# Fitting a minibinder to the helix and strand surface of a bacterial regulator

The site on this target, a regulator from Alphaproteobacteria, posed a problem of mixed chemistry. A helical face rich in alanine and leucine lay beside a strand carrying phenylalanines, with polar and charged residues close by. A binder had to displace water from this surface and offer enough in return.

Target sequence: MNAARKSTIAVVDDDVRVLESIEDLLESAGHSVRLFSSPQSLLERDVLRKIDCLIADIGMPVVDGFELRRRARNVRPDLPVIFITARHEAADQRRAAAESHHGFFRKPFDASALLAAVALAVLASSRGE

Starting minibinder, 63 residues: MTEKEEQYMQQIQFMMNALKRVVPPEIVEKAKERREKLLKEYGVSNAEKAQKEFDDSVLKLLQ

Predicted complex (target, then binder):
Amino acid sequence: MNAARKSTIAVVDDDVRVLESIEDLLESAGHSVRLFSSPQSLLERDVLRKIDCLIADIGMPVVDGFELRRRARNVRPDLPVIFITARHEAADQRRAAAESHHGFFRKPFDASALLAAVALAVLASSRGE
Amino acid sequence: MTEKEEQYMQQIQFMMNALKRVVPPEIVEKAKERREKLLKEYGVSNAEKAQKEFDDSVLKLLQ
Repeated sequence: MNAARKSTIAVVDDDVRVLESIEDLLESAGHSVRLFSSPQSLLERDVLRKIDCLIADIGMPVVDGFELRRRARNVRPDLPVIFITARHEAADQRRAAAESHHGFFRKPFDASALLAAVALAVLASSRGE
Repeated sequence: MTEKEEQYMQQIQFMMNALKRVVPPEIVEKAKERREKLLKEYGVSNAEKAQKEFDDSVLKLLQ
């Protein structure tokens, strides 16, 4: 019948412990995961066309998560993006809401909340291959 | 309402909005009923627990 195709979730964060924690969580829920410690590898067209959802750390140096979202969506306009952050700033939350994101989570994040957001983003996603 | 309570309530609203985009109206109505019940049961003072239970309910609705 409809045996679910594994969704591929990209995670970009410069903290490897965060990457591994999210990978463990997402894999336990049945997703395929691609980890990136910097934005440059993710922004390749072939990578962006093969993922169903992007989880991006806002607080990255040089290219922050908002800029990463903008660049990724230039290639994949329909790519769902979920933000994560260690910061507790209302301006970040307001900006995330204005950019039509698929979730905004402060670290440490709640496992159920992140999984629910990813599931909804994947359902909304379409690959542009 | 404290800043944390506000954030938990905003998370519930984000999840409700995301759900509305991808599921049929009857599932949206089930989620609205669940949200109302949780907020009545826990109130704003226990918004963290309301938010956690709502997110669990969303996952079950998608299964």

Nothing here was measured experimentally: all structures and binding effects were computational predictions. The starting design had no reliably modelled position on the target. A script chose the replacements, and each candidate was compared with the baseline, meaning the best design up to that point.

## E3P

The predicted effect of E3P on binding, judged against the baseline, was neutral. Proline removed a negative charge and restricted the backbone near the start of the binder's first helix. Neither version could be placed on the target with confidence, so there were no contacts to compare, and the starting design remained the baseline.

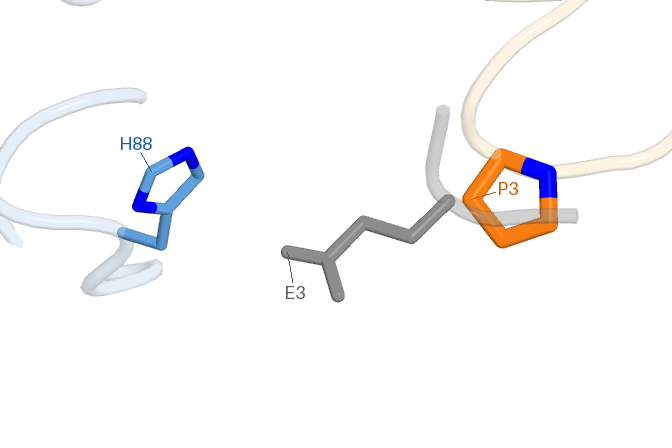
E3P is shown with target H88, with the old side chain in gray, the new one in orange and the target in blue. Each close-up shows one of several predicted models, with close polar atoms joined by dashes; the text goes by what most predictions agree on, which may be fewer bonds.

## Q10L

Once Q10L was introduced, the modelled interaction with the target persisted essentially unaltered. Leucine put a hydrocarbon side chain in place of an amide on the first helix, but the added nonpolar surface did not give the binder a defined position. The replacement was dropped.

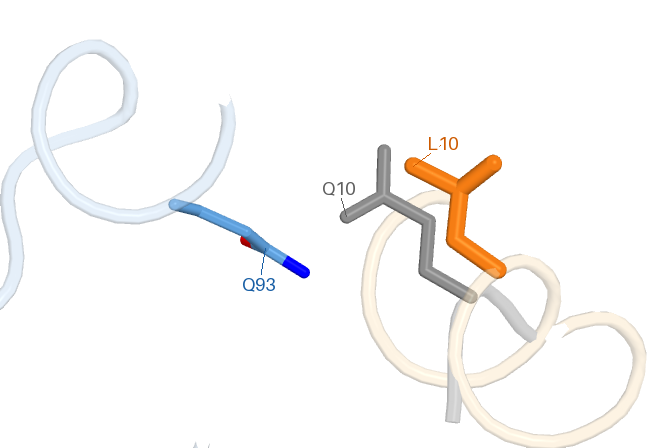
Q10L is shown with target Q93.

## V22W

With V22W, the binder was predicted to bind the target less tightly. A small branched side chain late in the first helix became a bulky indole. The binder's placement was uncertain before and after, so no particular contact could be blamed, and V22 stayed.

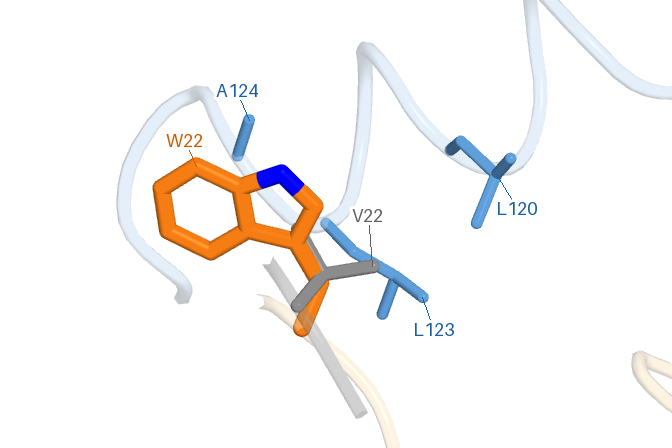
V22W is shown with target L120, L123 and A124.

## K52E

The candidate carrying K52E roughly matched the baseline in predicted binding. Reversing this charge on the binder's third helix left the arrangement of the complex unresolved, which said little about the charge preferred there. K52 was retained.

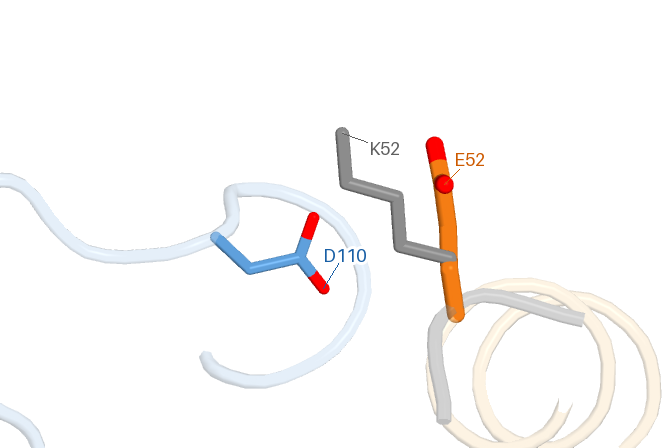
K52E is shown with target D110.

## Q11F

The computed effect of Q11F on binding was a reduction. Phenylalanine replaced a flexible, hydrogen-bonding side chain in the middle of the first helix with a rigid nonpolar ring. Either the bulk or the lost polarity may have mattered, but neither model was dependable enough to tell. The baseline was unchanged.

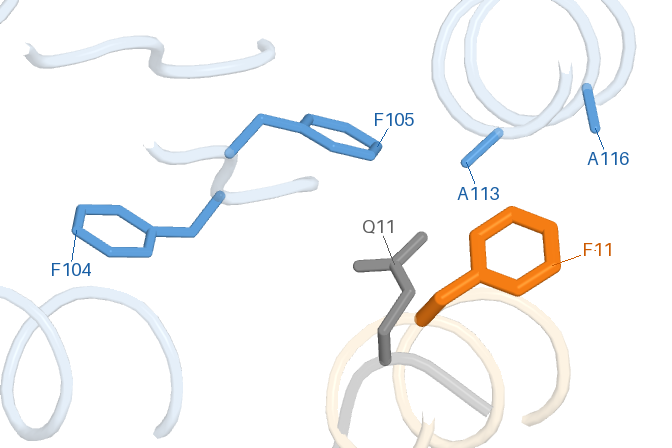
Q11F is shown with target F104, F105, A113 and A116.

## D55A

Once D55A was introduced, the predicted interaction strengthened greatly. The binder now took up a well-defined position, with A55 on its third helix resting against target S112 and A113.

An aspartate in that spot would probably have had to shed water against small, uncharged residues, with little compensation for burying its charge. Alanine presented only a methyl group and also favored helix formation, which plausibly let the binder and target helices approach closely. This remained an inference, since D55 had no trustworthy contacts for comparison. D55A became the baseline.

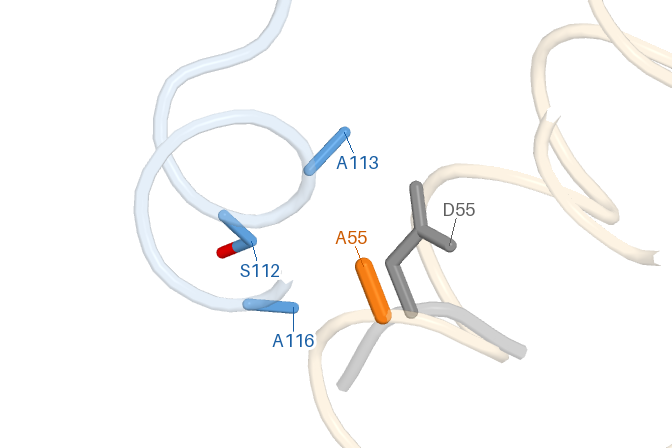
D55A is shown with target S112, A113 and A116.

## Q7M

With Q7M, the binder was expected to bind the target more tightly. Q7, on the first helix, had lain against target F104 and R106, and M7 kept those partners. The gain therefore seemed to come from the character of the contact: methionine has similar reach and flexibility to glutamine, but its nonpolar end is better suited to an aromatic ring and the hydrocarbon stem of an arginine. The baseline became D55A+Q7M.

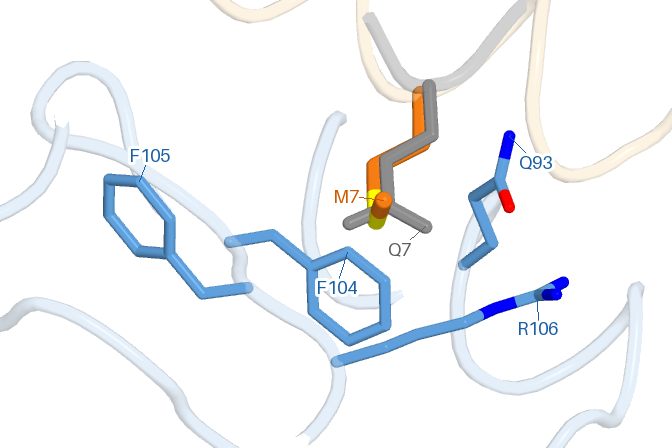
Q7M is shown with target Q93, F104, F105 and R106.

## V22Y

The candidate carrying V22Y was about level with the baseline in computed binding. V22 had touched target L123 and A124, and tyrosine preserved those contacts while reaching target R127. Meanwhile, binder L62 lost its contact with target L123, so the added reach may have been offset by poorer packing nearby. As with tryptophan earlier, a larger ring brought no benefit, and valine stayed.

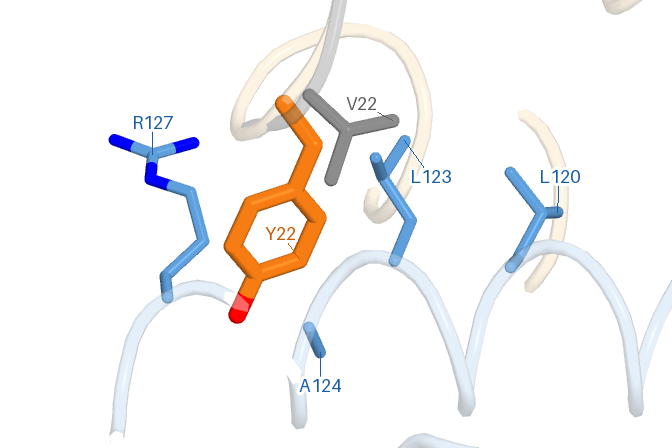
V22Y is shown with target L120, L123, A124 and R127.

## Q11N

Judged against the baseline, the predicted effect of Q11N on binding was an improvement. Q11 had leaned on target F105. Asparagine, shorter by a methylene group, kept that contact and added a hydrogen bond to the backbone of target F104.

Elsewhere, binder Q51 came against target A113 and binder K52 formed a salt bridge with target D110, while binder F14 lost touch with target A97. The compact, neutral amide apparently met the strand in a way that also seated the third helix better, although these contributions could not be separated. The baseline became D55A+Q7M+Q11N.

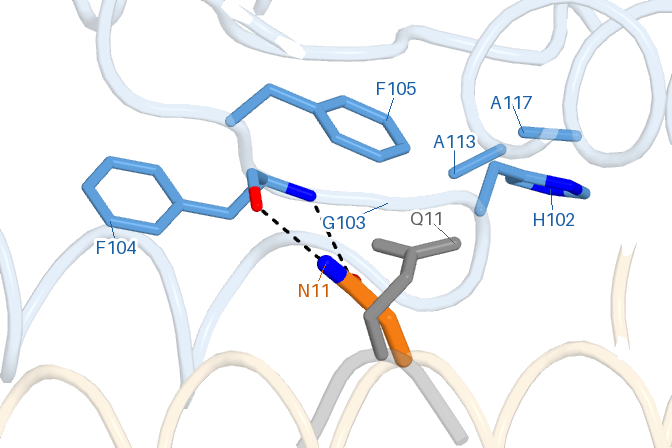
Q11N is shown with target H102, G103, F104, F105, A113 and A117.

## R21E

After R21E was introduced, the modelled interaction remained about as strong. R21, on the first helix, had only grazed target H102 and R127, and glutamate made no lasting contact with the target. An acid near R127 might have offered an attraction, but the position seemed too peripheral for its charge to matter. R21 was kept.

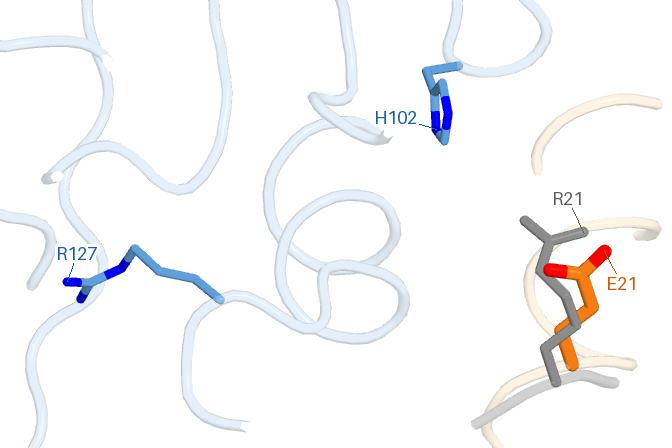
R21E is shown with target H102 and R127.

## E3P on the D55A+Q7M+Q11N baseline

With E3P, now tested in a defined complex, the binder was predicted to bind about as tightly as the baseline. E3 had contacted target A90, made a backbone hydrogen bond to target Q93 and formed a salt bridge with target R106. Proline retained only the hydrogen bond. The lost side-chain contacts were probably worth little at this end of the helix, where water could compete for the charges. The replacement was not adopted.

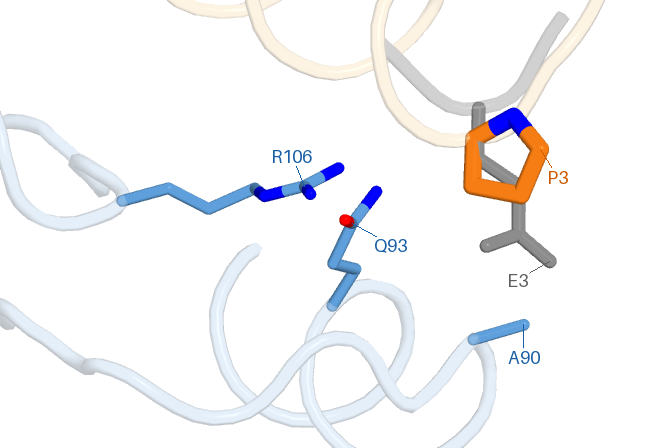
E3P is shown with target A90, Q93 and R106.

## L19V

The candidate carrying L19V approximately equalled the baseline in modelled binding. Both leucine and the shorter valine met target L120 from the first helix. Binder F14 regained its contact with target A97, while binder V58 lost its contact with target A116, suggesting a small redistribution of packing with no net gain. L19 remained.

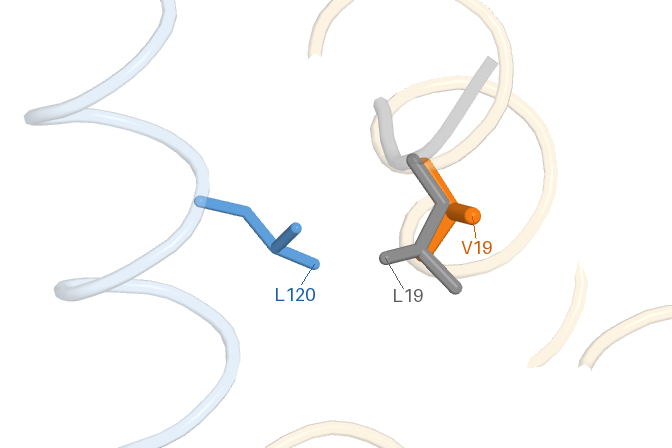
L19V is shown with target L120.

## N11K

The effect of N11K on predicted binding was a large reduction. Lysine still made a hydrogen bond to the backbone of target F104, but it lost the packing against target F105. Binder M7 also parted from target F104, and binder E3 lost its contact with target A90 and its backbone hydrogen bond to target Q93. A new hydrogen bond from binder R21 to the backbone of target H101, and packing of binder L62 against target A119, did not compensate.

A hydrogen bond to the strand was evidently insufficient by itself. The long, charged side chain was probably costly to bury and displaced the start of the first helix. N11 was retained.

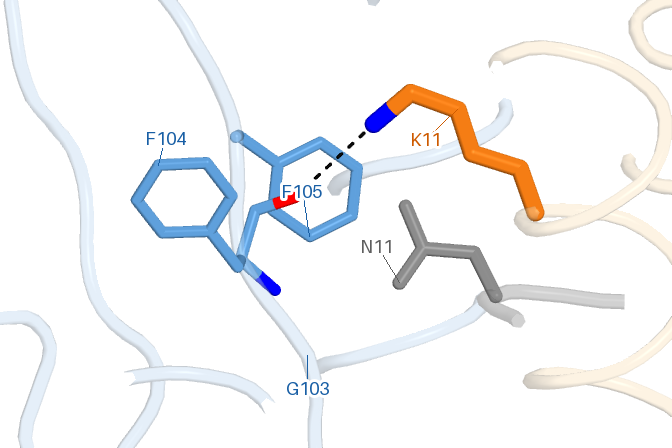
N11K is shown with target G103, F104 and F105.

## E3S

Once E3S was introduced, the computed interaction stayed much the same. Like proline, serine kept the backbone hydrogen bond to target Q93 while giving up the contact with target A90 and the salt bridge to target R106. Agreement between such different residues supported the inference that the glutamate side chain contributed little. The baseline stood.

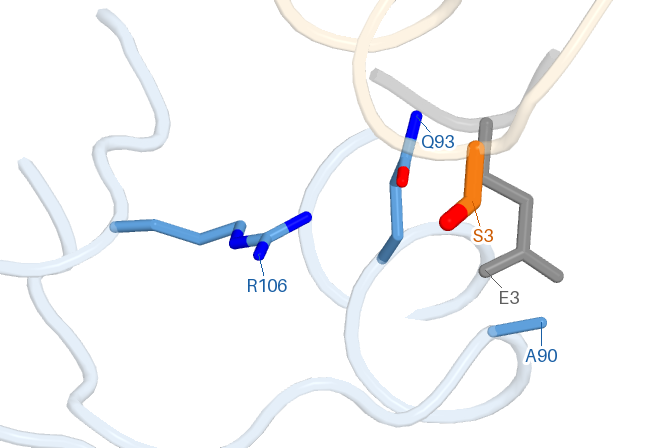
E3S is shown with target A90, Q93 and R106.

## K4R

With K4R, the binder was expected to hold the target about as tightly as before. K4, early in the first helix, had placed a positive charge close to target R106. Arginine added packing against that residue but preserved the like-charge pairing, which may explain why the extra contact brought no clear gain. K4 stayed.

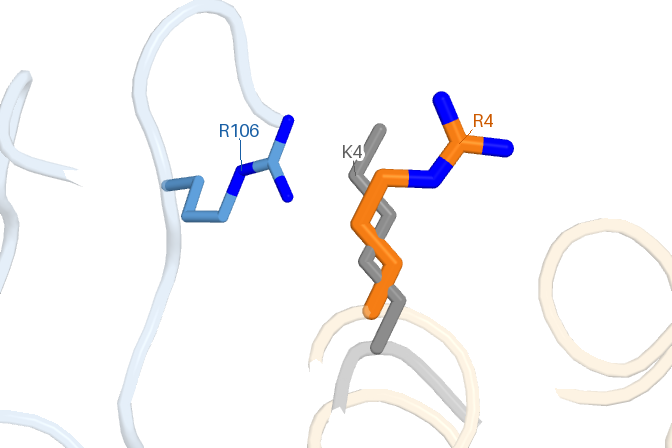
K4R is shown with target R106.

## K52N

The candidate carrying K52N roughly matched the baseline in predicted binding. Asparagine remained against target D110 and exchanged the salt bridge for a hydrogen bond, while binder D56 lost its hydrogen bond to target S112. A neutral polar partner thus appeared to serve D110 about as well as a charged one. The replacement was not carried forward.

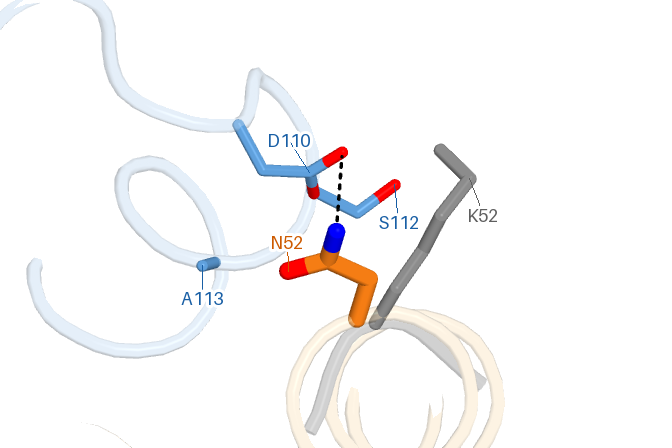
K52N is shown with target D110, S112 and A113.

## The resulting design: D55A+Q7M+Q11N

The best design overall was D55A+Q7M+Q11N. It was predicted to bind far better than the starting design, and its interface was modelled with confidence.

Final sequence: MTEKEEMYMQNIQFMMNALKRVVPPEIVEKAKERREKLLKEYGVSNAEKAQKEFADSVLKLLQ

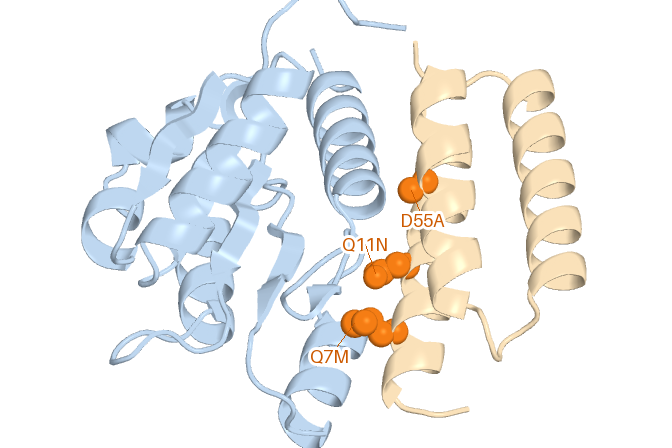
The whole final complex is shown with the target in pale blue, the binder in pale orange and the side chains changed by D55A+Q7M+Q11N as orange spheres.

## What this target wanted from a binder

The predictions favored uncharged, suitably sized side chains at binder positions 55, 7 and 11. Position 55 did far better with a small alanine than with aspartate against target S112 and A113. Position 7 benefited from a flexible nonpolar chain along target F104, F105 and R106. Position 11 did best with a short amide that could hydrogen-bond to the target F104 backbone while touching F105.

Around these positions, the model placed a hydrophobic surface over the target helix. Binder M15, A18, L19, V58 and L62 surrounded target L120, binder V22 covered target L123 and A124, and binder L59 met target S112, L115 and A116. Of these, only positions 19 and 22 were varied, so the case for the rest was structural. Position 19 accepted valine and position 22 accepted tyrosine, neither with a gain.

The replacements tried at binder positions 3, 4, 21 and 52 made little predicted difference, even when they removed salt bridges. The predictions favored avoiding aspartate at 55 and lysine at 11 and, less certainly because the complex was then undefined, phenylalanine at 11 and tryptophan at 22.